# Designing a minibinder for a Cro/CI family regulator

Our target is a Cro/CI family transcriptional regulator from Burkholderiales, or possibly one domain of it.

Target sequence: MEKLLAYLNSLQKAPRQRFVERCNTSEAYLRKAISKGQRLGESLCIKVDRESGGAVRCEDLRPDVDWAYLRDAPLPQAMQEVAHG

The site combines a helical face running from E42 to R50, nearby C58, the region from W67 to D72, and a loop through L75 and P76 leading into a helix that displays A78, M79, V82 and A83.

We start from an 83-residue, three-helix binder: SELLKKMSKEEKEEFLKEIEFWLEFSEQNFYLKALEIFRKVEEKENPSEEDRKKAQEEYEKLKEEHKKKMEILEKAKEAVLNS

Every complex here is a model, and every binding outcome a prediction drawn from it. All swaps are in the binder, and each mutant is built from and compared with the incumbent, our best design so far.

## 1. L4I and F15Y

If you make L4I and F15Y, predicted binding drops sharply. L4, in helix 1, rests on the target's V82, while F15, in helix 2, covers target A78, M79 and V82. The mutant has no reliable pose. Tyrosine's hydroxyl may suit this greasy patch poorly, though isoleucine's different branching could also matter.

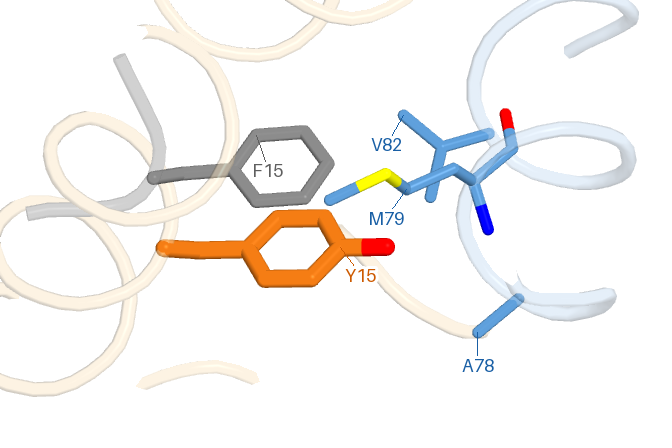
F15Y beside target A78, M79 and V82, with the old side chain gray, the new one orange and target residues blue. Here and below, any dashes link polar atoms that lie close in one sampled model; the text follows the consensus of the predictions, so the two can differ.

## 2. L3W, L32F and A76L

Introducing L3W, L32F and A76L greatly lowers predicted affinity. Originally, L3 meets target A78 and V82, L32 grazes target R57 and R71, and A76, in helix 3, nestles against target M79, V82 and A83. Every swap adds bulk, so crowding is plausible, but the model is too uncertain to locate it.

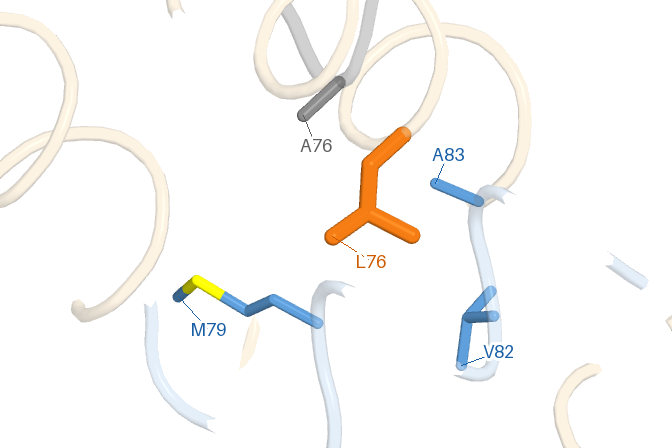
A76L with target M79, V82 and A83.

## 3. F15Y and K33V

When we model F15Y with K33V, the complex is strongly destabilized, with no dependable placement. Valine cannot keep K33's salt bridge to the target's D72. Tyrosine at 15 has now appeared in two poor mutants, which is suggestive, but it has company both times.

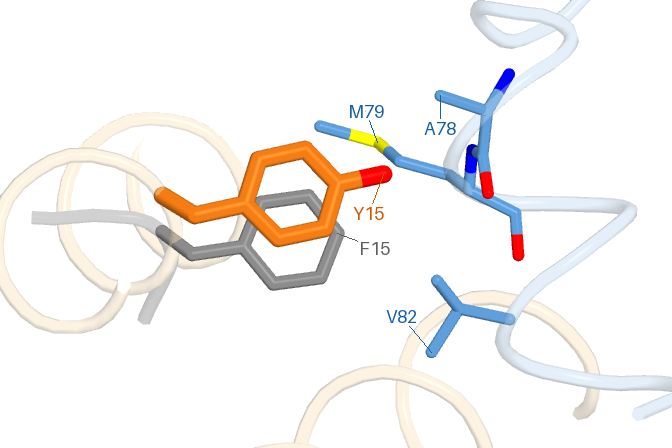
F15Y with target A78, M79 and V82.

## 4. L4V and F15W

Given L4V and F15W, the binder is predicted to bind worse. V4 still reaches target V82, and W15 covers the same patch as phenylalanine. Around them, the binder's E18 and L73 pick up target M79, but its W22 loses M79 and its L3 loses target A78. Perhaps the larger ring disturbs its neighbors' fit.

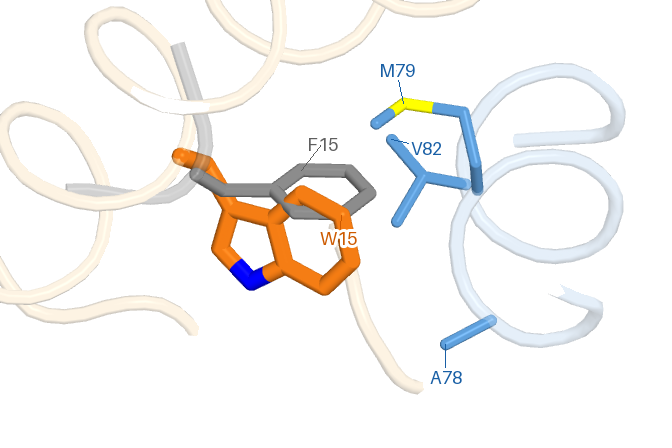
F15W with target A78, M79 and V82.

## 5. E18R and V80I

Relative to the incumbent, E18R with V80I is expected to bind about the same. Position 18 only brushes target M79, whichever charge it carries. The larger I80 settles onto target V82, but binder L4 loses V82 and binder A76 loses M79. It looks like an even trade.

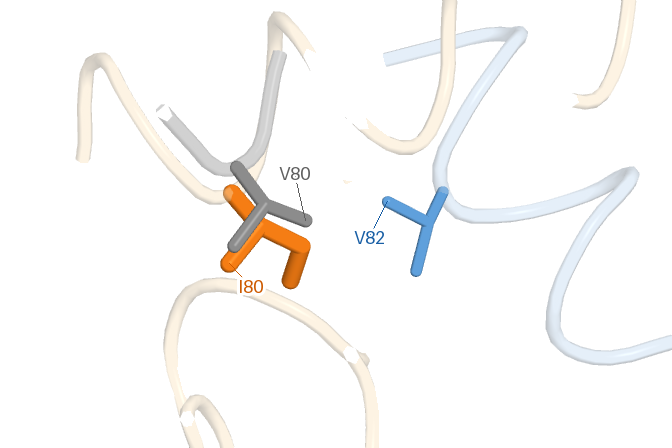
V80I with target V82.

## 6. E24D and Q28E

Make E24D and Q28E, both in helix 2, and predicted binding goes down. D24 keeps the salt bridge to target K47 and adds a hydrogen bond to target S43. E28 lies against target R50 but gives up glutamine's hydrogen bond to the backbone of target I46, and binder L3 slips off target V82. Those losses may outweigh the gains.

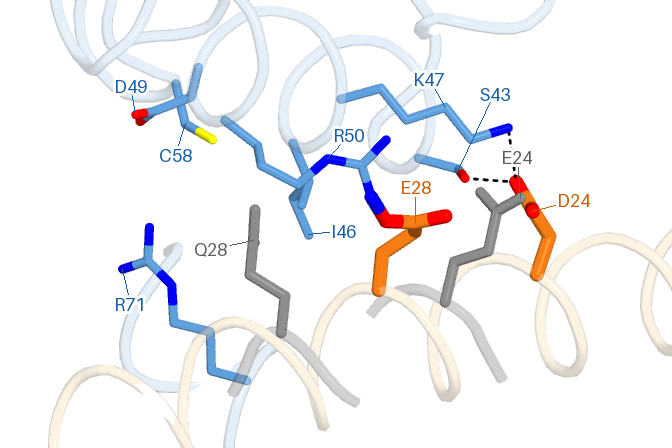
Q28E and E24D with target residues including S43, I46, K47 and R50.

## 7. S1M and E24R

Introducing S1M and E24R cuts predicted affinity severely, leaving no credible pose. S1, at the binder's tip, only skims target E81, V82 and G85. The likelier cause is R24, which puts a positive charge where glutamate paired with the target's positive K47, although we cannot separate the swaps.

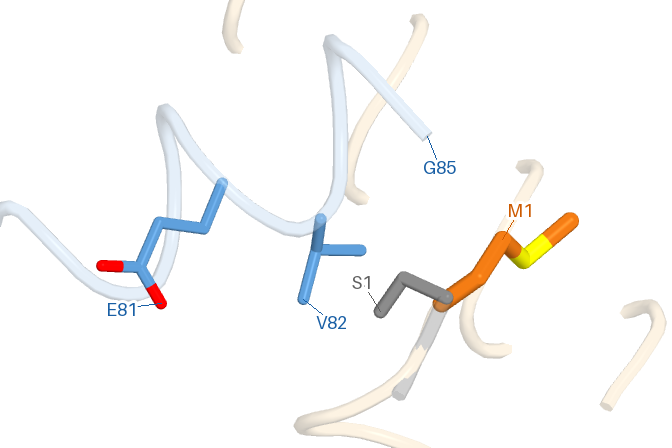
S1M, laid onto the earlier design's pose, with target E81, V82 and G85.

## 8. F15L, K33E and I72L

With F15L, K33E and I72L, the modeled complex is badly destabilized. Position 15 loses its ring, position 72 changes shape where it met target L75, Q80 and A83, and position 33 turns negative opposite target D72. Repulsion is a reasonable guess, but there is no trustworthy pose to check.

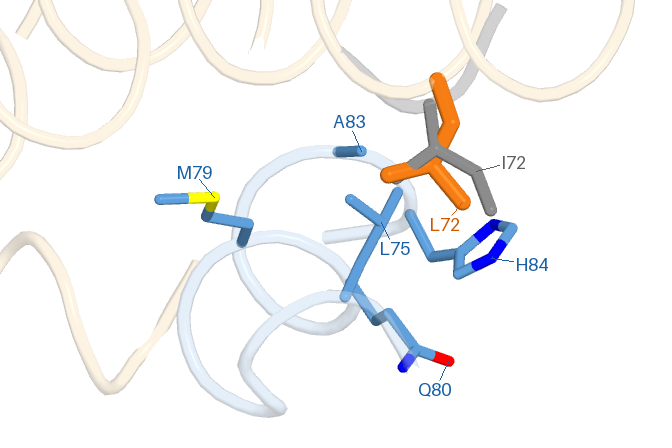
I72L with target L75, M79, Q80, A83 and H84.

## 9. F21P, L32I and K69Q

If the binder gets F21P, L32I and K69Q, it is expected to bind far worse. In the incumbent, F21 lies across target E42, S43 and I46, K69 leans on target L75, and L32 is peripheral. The mutant's placement is unresolved. Proline removes the aromatic ring and may also kink helix 2, since it cannot donate a backbone hydrogen bond.

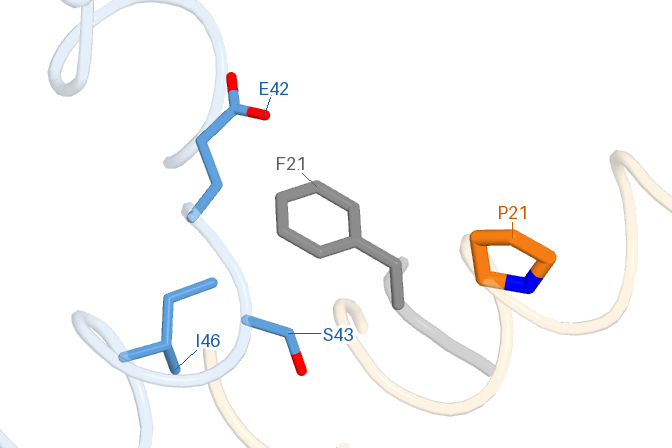
F21P with target E42, S43 and I46.

## 10. L3I and E18N

Next to the incumbent, L3I with E18N is predicted to bind much the same. I3 stays hydrophobic, keeps target A78 and V82, and adds target E81. N18 remains at the fringe of target M79, so position 18 again seems tolerant.

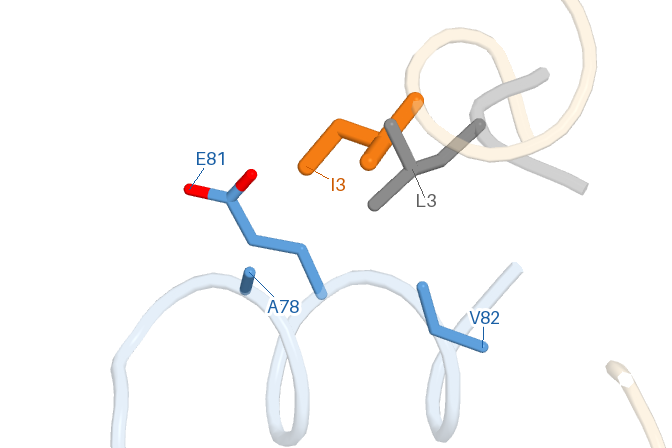
L3I with target A78, E81 and V82.

## 11. E24I, Q28F and I72T

If you make E24I, Q28F and I72T, predicted binding goes up, and this mutant becomes the incumbent. I24 exchanges the salt bridge with target K47 for contact with target I46. F28 gives up a backbone hydrogen bond but spreads over target I46, D49 and R50. The smaller T72 keeps target L75 and Q80 while releasing A83, and binder F21 gains target W67. Better hydrophobic cover around I46 may explain the gain, but the swaps share the credit.

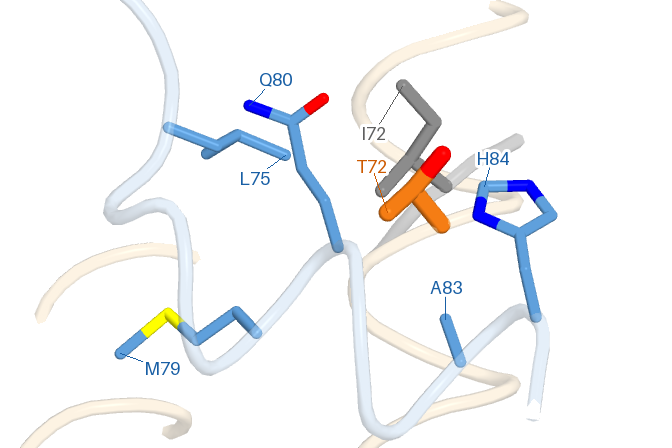
I72T with target L75, M79, Q80, A83 and H84.

## 12. F21L and K69F

Introducing F21L and K69F into this new incumbent drastically reduces predicted affinity, and no convincing pose emerges. F21 spans target E42, S43, I46, W67 and L70, a surface that leucine may be too small to cover. Alternatively, a rigid ring at 69 may fit against target L75 less well than flexible lysine.

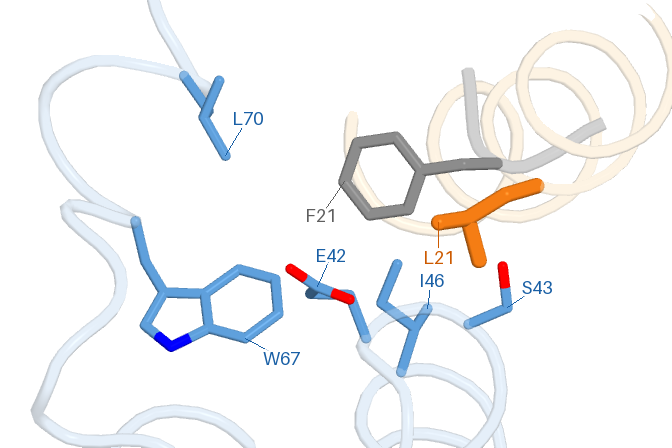
F21L, laid onto the earlier design's pose, with target E42, S43, I46, W67 and L70.

## 13. F15M, F25L and K69R

When we model F15M, F25L and K69R, the complex is essentially unaffected, so the incumbent stays. M15 keeps target A78 and V82 but loses M79. L25 keeps target I46 and L70 but loses W67 and R71, and binder F21 also leaves W67. In apparent compensation, R69 holds target L75 and hydrogen-bonds to the backbone of target A73, binder N29 bonds to the backbone of target L70, and binder A79 reaches target V82.

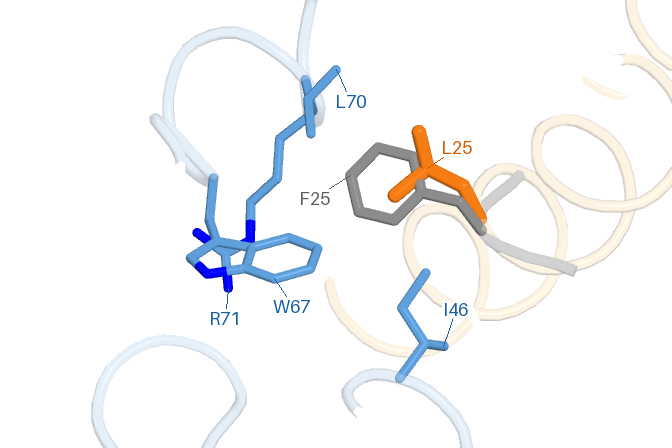
F25L with target I46, W67, L70 and R71.

## 14. N29E, K75H and A76L

Given N29E, K75H and A76L, the binder is predicted to bind much worse, and the model finds no firm arrangement. N29's hydrogen bond to the backbone of target R71 is at risk, since glutamate lacks a side-chain donor. Binder K75 and A76 both meet target A83, with A76 also against M79. Leucine at 76 may again be too bulky, though it has not been tested alone.

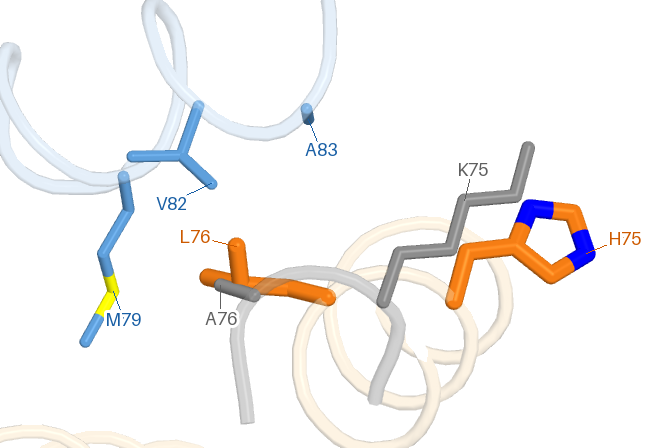
A76L and K75H with target M79, V82 and A83.

## 15. F15M, K69W and L73W

Compared with the incumbent, F15M with K69W and L73W is expected to bind far worse. F15M was tolerated in mutant 13, so suspicion falls on the tryptophans. Binder K69 and L73 both touch target L75, and two large rings could crowd it. The pose is too doubtful to confirm that.

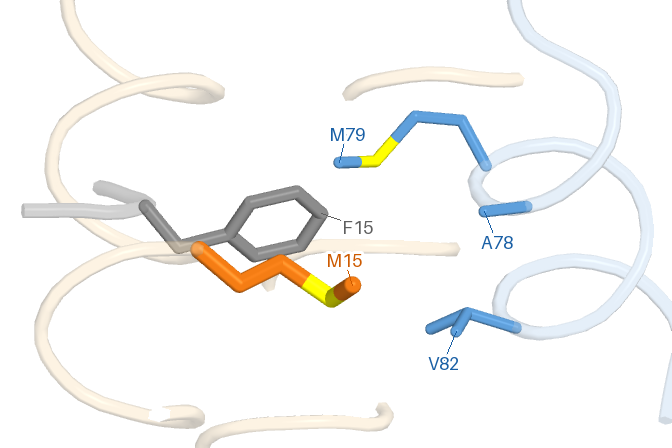
F15M with target A78, M79 and V82.

## 16. I24E and L32N

Make I24E and L32N, and predicted binding rises, giving us a new incumbent. The restored E24 keeps contact with target I46, recovers the salt bridge to K47 and hydrogen-bonds to S43. N32, like leucine, just grazes target R71. Binder F28 extends to target C58, while binder F21 loses target I46 and W67. Glutamate's pairing is the natural explanation, though N32 may contribute, and it suggests mutant 11 owed its gain to something other than I24.

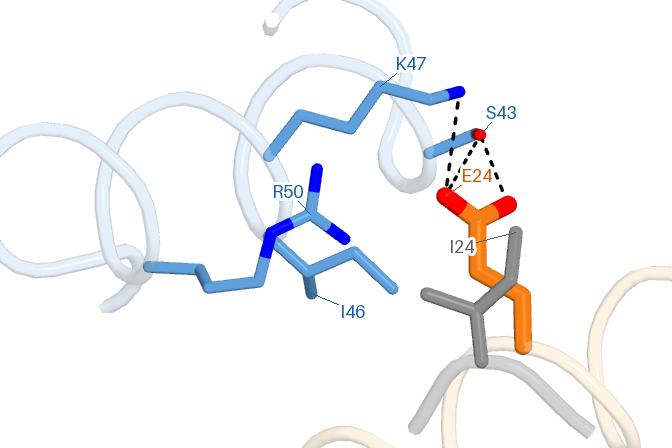
I24E with target S43, I46, K47 and R50.

## What this target wants

Mutant 16 is our best design. It differs from the start by Q28F, L32N and I72T, has a confidently modeled interface, and is predicted to bind far better.

Final sequence: SELLKKMSKEEKEEFLKEIEFWLEFSEFNFYNKALEIFRKVEEKENPSEEDRKKAQEEYEKLKEEHKKKMETLEKAKEAVLNS

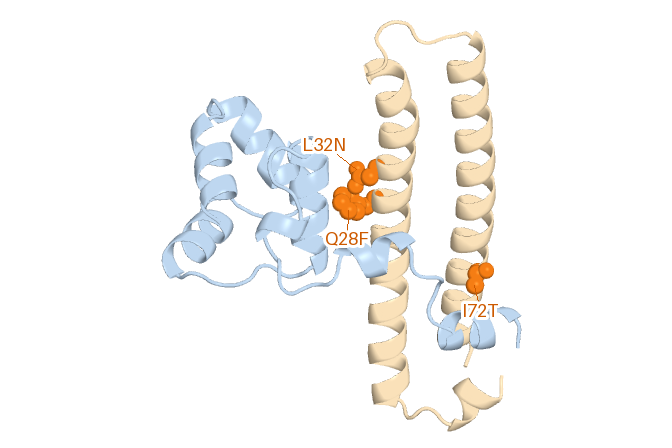
The whole final complex, with the target pale blue, the binder pale orange and side chains that differ from the start as orange spheres.

The predictions favor a hydrophobic face on helix 2: F21 against target E42, W22 across target L70, L75, P76 and M79, and F25 and F28 around target I46. They favor polar partners alongside it, with E24 facing target K47, N29 bonding to the backbone of target R71, and K33 facing target D72.

On the target's last helix, they favor moderate hydrophobic side chains at binder positions 3, 4, 15 and 19, and a small alanine at 76. Around target L75, they favor a flexible lysine or arginine at 69, with T72 and L73.

They argue against reversing the charge at 24 or 33, proline or leucine at 21, tyrosine or tryptophan at 15, and extra bulk at 76 or large rings at 69 and 73. Each of those warnings comes from swaps made in combination, so treat it as an inference.